How does a binder grip a surface that is both greasy and charged? The target, an Spx/MgsR family RNA polymerase-binding regulatory protein from Sulfuricurvum, presents helices and loops where leucines and a tryptophan lie near a glutamate, a histidine and a lysine. Burying hydrocarbon is generally favorable, but polar groups stripped of water need new partners.

Target sequence: MVRVFGIKNCDSVKKALQFLNAHSVPYEFHDFKTAPVGKEKISQWGRLVPVSTLFNTKGTTYRTLGLKSLALDDSGKIGWMSEHNLLIKRPVIESPKGLIVGFDPSQYEGIFAHAGQ

The binder is a 126-residue nanobody, starting as: QVQLVESGGGLVQPGGSLRLSCAASGFSISSSRVRALGWFRQAPGQGLEAVAAIIVRTGSAYYADSVKGRFTISRDNSKNTLYLQMNSLRAEDTAVYYCAAELRDSPEDPDSEFYWGQGTLVTVSS

In silico complex, binder last:
Amino acid sequence: MVRVFGIKNCDSVKKALQFLNAHSVPYEFHDFKTAPVGKEKISQWGRLVPVSTLFNTKGTTYRTLGLKSLALDDSGKIGWMSEHNLLIKRPVIESPKGLIVGFDPSQYEGIFAHAGQ
Amino acid sequence: QVQLVESGGGLVQPGGSLRLSCAASGFSISSSRVRALGWFRQAPGQGLEAVAAIIVRTGSAYYADSVKGRFTISRDNSKNTLYLQMNSLRAEDTAVYYCAAELRDSPEDPDSEFYWGQGTLVTVSS
Repeated sequence: MVRVFGIKNCDSVKKALQFLNAHSVPYEFHDFKTAPVGKEKISQWGRLVPVSTLFNTKGTTYRTLGLKSLALDDSGKIGWMSEHNLLIKRPVIESPKGLIVGFDPSQYEGIFAHAGQ
Repeated sequence: QVQLVESGGGLVQPGGSLRLSCAASGFSISSSRVRALGWFRQAPGQGLEAVAAIIVRTGSAYYADSVKGRFTISRDNSKNTLYLQMNSLRAEDTAVYYCAAELRDSPEDPDSEFYWGQGTLVTVSS
């Protein structure tokens, strides 16, 4: 089962869903705003990819909370992402072949273009 | 009505200590609607800087590198008060210090509102 985590009005999420739809890959979409993820899920992701890869420093939430100055280690990043899921880069995709963070078309081709066959 | 009132600022010599207090009213600082509590500061001619924060749900505290080991954020839920203990003060700690609270309307609401105190001046000068 492919699971896509994010928010639907994000450009990267839209591109990811367009790719999956174009390749007839079935998926479940999990909206952070209506079905937030907790510390356990984020910690599991942090065992599959570097925690810094998950941590979104480009958004308004990061700036408003002043997190740049708070010297966060991996545990701190997981704690803040658990409290504010918009600090998680989007999309996060759980697949049988691994965890994918962000929209990366070359990685998607390797994982999804052949899996749909 | 949500209010935050800082106190405890003043003039202190380098190496000295101060304890800032932030009395909250109109909400409980231990409420599940409170996501984070923190202290920010703004030095003359500088931008606003987060100094210390607590994630209320977990109780975990976080600090800026410039204050780590010298400042301690804490709270007393029975007094509805947030504290910042500032030790080994340096001239560069001179700033107006602001208490801030991040609240949401319900536990399931992803959106938050930020509330700020009026600030308390800390001057570190020989």

All structures and binding effects here are computed predictions, not measurements. Each mutant is compared with the baseline, the best design so far. Numbering runs sequentially along each chain rather than by an antibody scheme.

## Y62L+R104G

Does Y62L+R104G enhance binding? No, predicted binding is diminished. In the baseline, CDR2's Y62 rests against target L72, G76 and W80, while CDR3's R104 grazes target E83. The mutant cannot be placed reliably, so its contacts are unknown. Leucine may cover less surface and glycine may loosen the loop, but their effects cannot be separated.

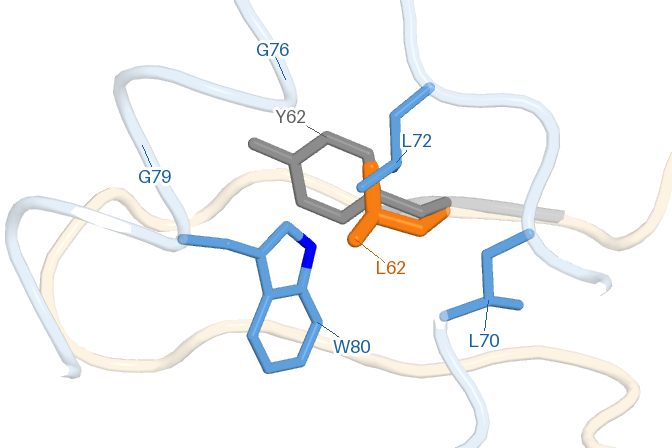
Y62L overlaid on the baseline pose near target L72, G76 and W80, with the old side chain gray, the new one orange and target residues blue. These views use one predicted model apiece and draw its polar contacts as dashes; the description keeps to bonds found in a majority of the models.

## A53E

Does A53E make the binder bind better? No, it is predicted to bind worse. The small A53 in CDR2 sits against target W80. The mutant has no dependable pose, but glutamate plausibly forces bulk and charge into a spot suited to a methyl group.

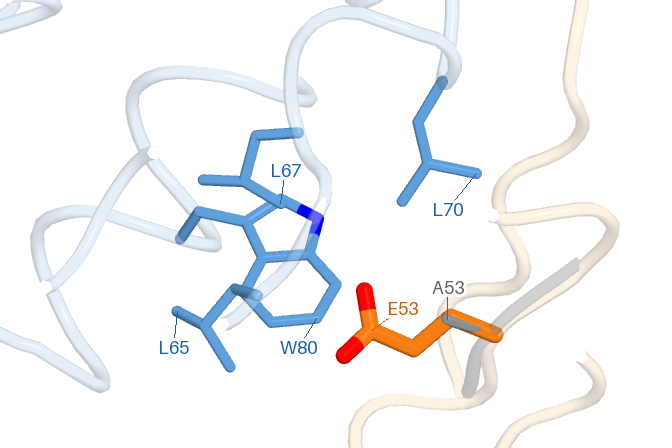
A53E overlaid on the baseline pose, with target L65, L67, L70 and W80.

## E108D

What would you anticipate from E108D? Essentially no change in predicted binding, so the baseline stays. CDR3's E108 only brushes target K33, and the shorter aspartate makes no lasting contact. With the charge preserved, there seems little to lose.

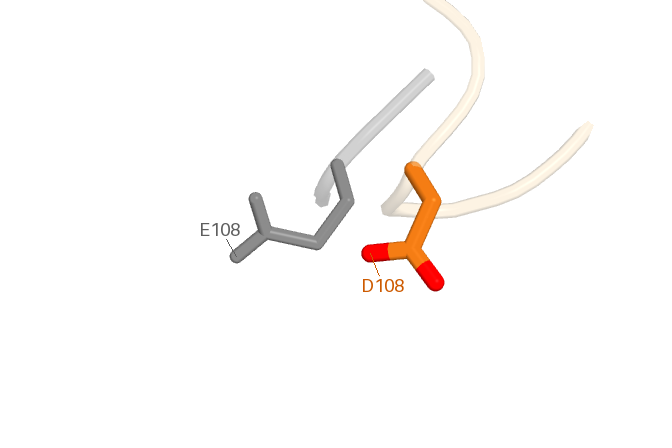
E108D, with no target residue close enough to draw.

## R35L+Y62F

With R35L+Y62F, does the binder become more or less sticky? Less sticky, the prediction says. CDR1's R35 forms a salt bridge with target E83, hydrogen-bonds to its backbone and leans on target H84. Leucine can make neither polar bond, whereas phenylalanine keeps the ring at binder position 62. That makes R35L the likelier cause, though neither replacement is isolated and the mutant's pose is uncertain.

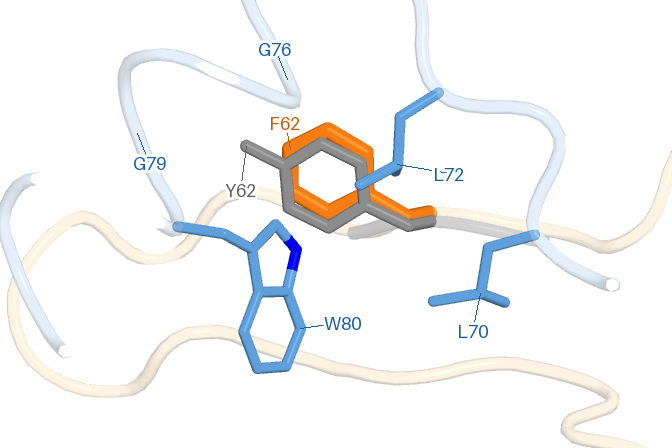
Y62F beside target L72, G76 and W80.

## R104L

Is binding enhanced by R104L? No, it is computed to weaken, and no clear pose emerges. Binder R104 has only a glancing contact with target E83, which hardly explains the loss. Its positive charge may help near that glutamate even without close contact.

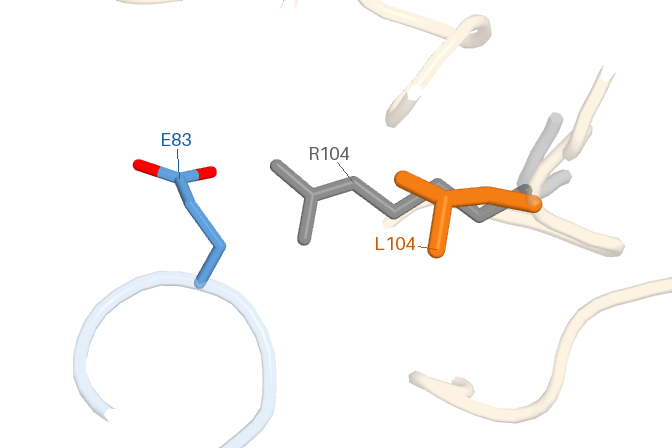
R104L beside target E83.

## E102R

Does E102R improve the binder's hold? No, the modelled hold is worse. CDR3's E102 lies against target H84 and hydrogen-bonds to it. The mutant's placement is unresolved, but a longer, oppositely charged arginine probably fits that pairing poorly.

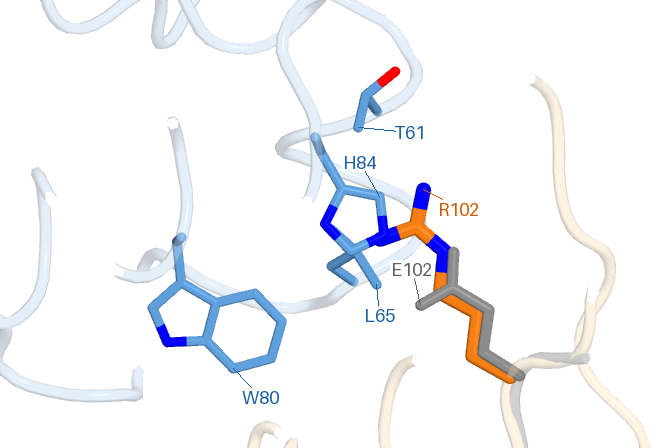
E102R overlaid on the baseline pose, with target T61, L65, W80 and H84.

## F114M

What outcome would you expect from F114M? A predicted improvement, and this mutant becomes the baseline. CDR3's F114 presses against target T64 and L65. Methionine only skims them, while binder E102 gains contact with L65. A flexible side chain in place of a rigid ring may let the neighboring residues settle closer.

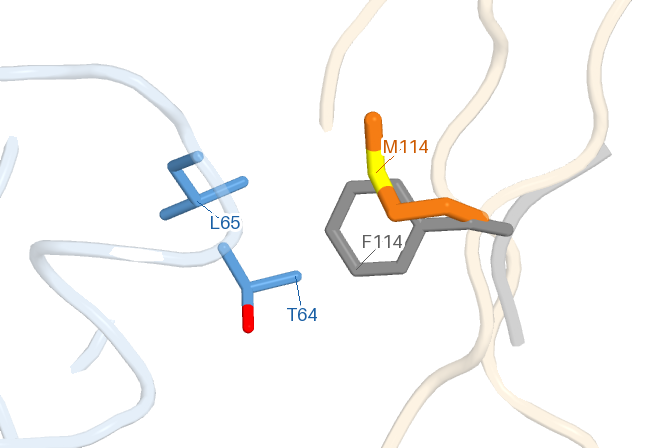
F114M beside target T64 and L65.

## R57Y

How does R57Y affect stickiness? The binder is predicted to be far less sticky, with no reliable pose. CDR2's R57 hydrogen-bonds to target S82 and forms a salt bridge with target E83. Tyrosine can donate a hydrogen bond but lacks the charged, branched tip that probably serves both partners.

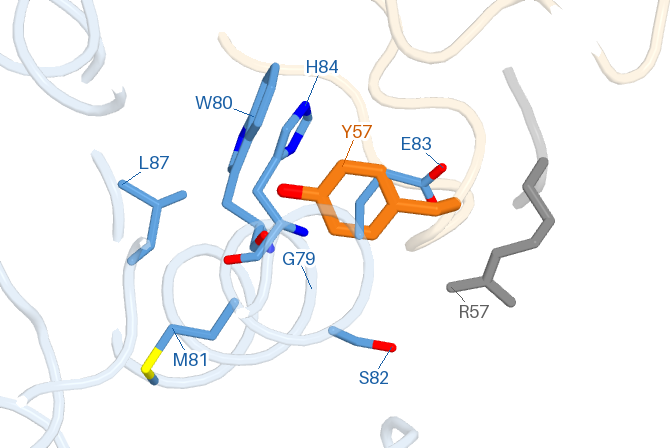
R57Y overlaid on the baseline pose, with target residues including S82, E83 and H84.

## R57K

Is binding enhanced by R57K? No, predicted binding is greatly diminished, and the pose is again uncertain. Lysine keeps the positive charge, so charge alone seems insufficient. Arginine's reach and flat array of hydrogen-bond donors may be needed to engage target S82 and E83 together.

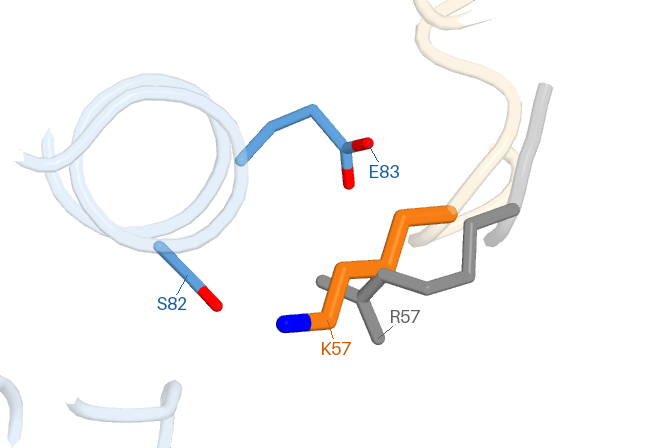
R57K overlaid on the baseline pose, with target S82 and E83.

## I55T

Does I55T make the binder bind better? No, it is computed to bind far worse. CDR2's I55 nestles against target W80 and E83. No trustworthy pose shows what threonine does, but being smaller and more polar, it likely covers the tryptophan poorly.

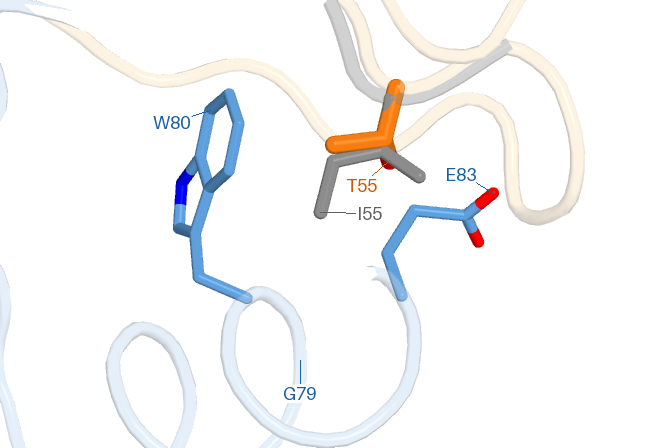
I55T overlaid on the baseline pose, with target G79, W80 and E83.

## D109S

If you try D109S, what do you anticipate? A large predicted improvement, so it joins F114M in the baseline. Neither aspartate nor serine at this CDR3 position touches the target consistently, so contacts do not explain the gain. Removing a charge from an acidic loop might ease repulsion or favor a useful shape.

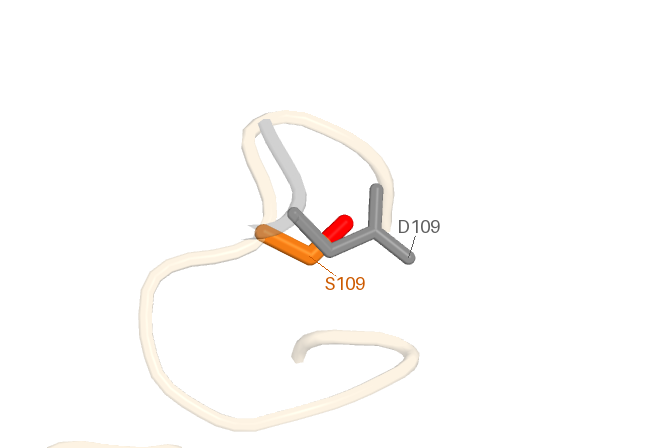
D109S, with no target residue close enough to draw.

## E102S

Does E102S leave the binder more or less sticky? Far less sticky, by prediction. Binder E102 contacts target L65 and H84 and hydrogen-bonds to the histidine, while serine scarcely reaches either. Binder R35 also loses its salt bridge to target E83, and binder D65 its contact with target A71. Serine appears too short, with consequences that spread across the interface.

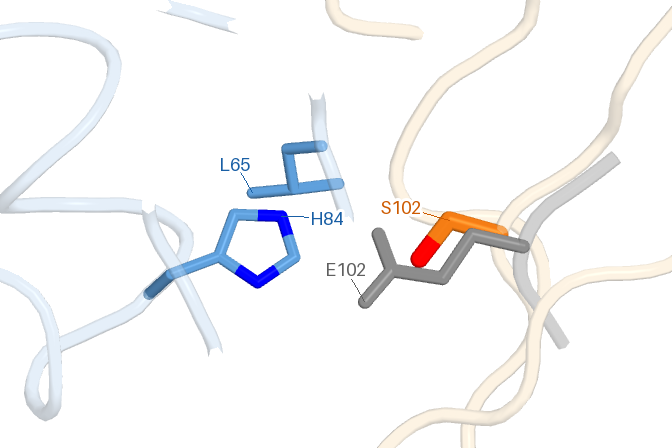
E102S beside target L65 and H84.

## E102N+E108G

Is binding enhanced by E102N+E108G? Yes, predicted binding rises, and both replacements enter the baseline. Binder N102 no longer packs against target H84 but keeps the hydrogen bond to it and the contact with target L65, suggesting that negative charge is dispensable here. Binder position 108 has no persistent contact before or after.

Elsewhere, binder I55 gains contact with target G79 and binder D111 forms a salt bridge with target K33, while a backbone hydrogen bond between binder Y63 and target A71 disappears. Neither replacement can be credited alone.

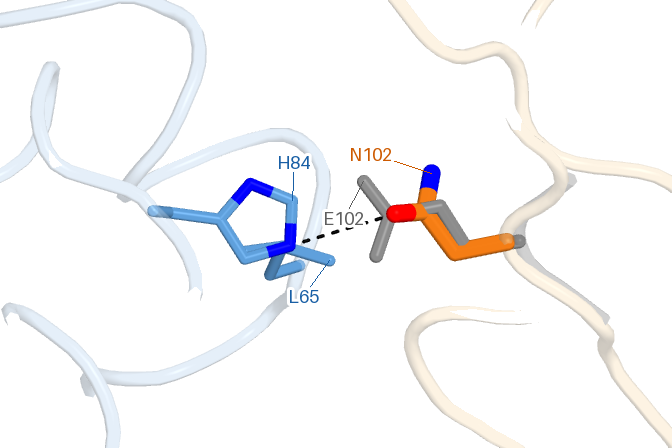
E102N beside target L65 and H84.

## R57Y+P110Q

Does R57Y+P110Q tighten binding? No, modelled binding is far worse, and the pose is unresolved. The mutant gives up the arginine that engages target S82 and E83, and a CDR3 proline that rests on target K33. R57Y alone causes a large predicted loss on an earlier baseline, so it may suffice here, leaving the effect of P110Q unknown.

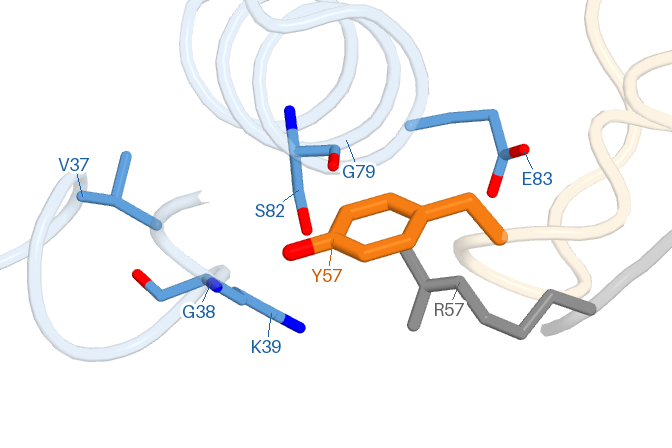
R57Y overlaid on the baseline pose, with target residues including G79, S82 and E83.

## R35H

What would you expect from R35H? A steep predicted decline, with no dependable pose. Binder R35 lies against target E83 and H84, holding E83 by both side chain and backbone. Histidine is shorter and mostly neutral, so like leucine it probably cannot reproduce that grip.

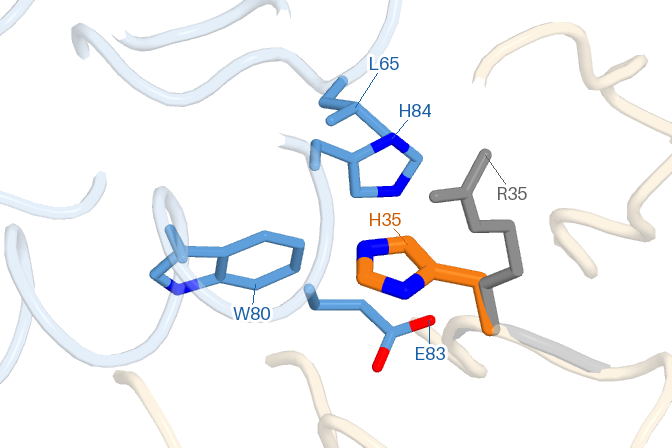
R35H overlaid on the baseline pose, with target L65, W80, E83 and H84.

## What the target favors

The best design of the series carries E102N+E108G+D109S+F114M. Its predicted binding is far better than the start's, and its interface is modelled with confidence.

Final sequence: QVQLVESGGGLVQPGGSLRLSCAASGFSISSSRVRALGWFRQAPGQGLEAVAAIIVRTGSAYYADSVKGRFTISRDNSKNTLYLQMNSLRAEDTAVYYCAANLRDSPGSPDSEMYWGQGTLVTVSS

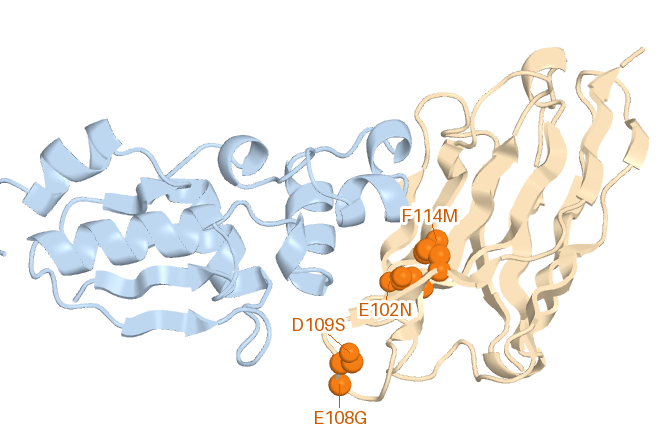
The final complex, with the target pale blue, the binder pale orange and side chains that differ from the start as orange spheres.

The predictions favor arginine at binder positions 35 and 57, both engaging target E83, to which binder R104 adds a salt bridge in the final design. Around target W80, they favor a nonpolar cover from the binder: small A53, branched I55 and probably aromatic Y62, although Y62 is never replaced alone. Framework residues F40 and A50 cover the neighboring stretch from target L65 to L70, but go untested.

In CDR3, the predictions favor a medium-length polar side chain at 102 that reaches target L65 and hydrogen-bonds to target H84, methionine over phenylalanine at 114, and serine over aspartate at 109. They argue against glutamate at 53, threonine at 55, serine or arginine at 102, and giving up the arginines around target E83, even for lysine at binder position 57.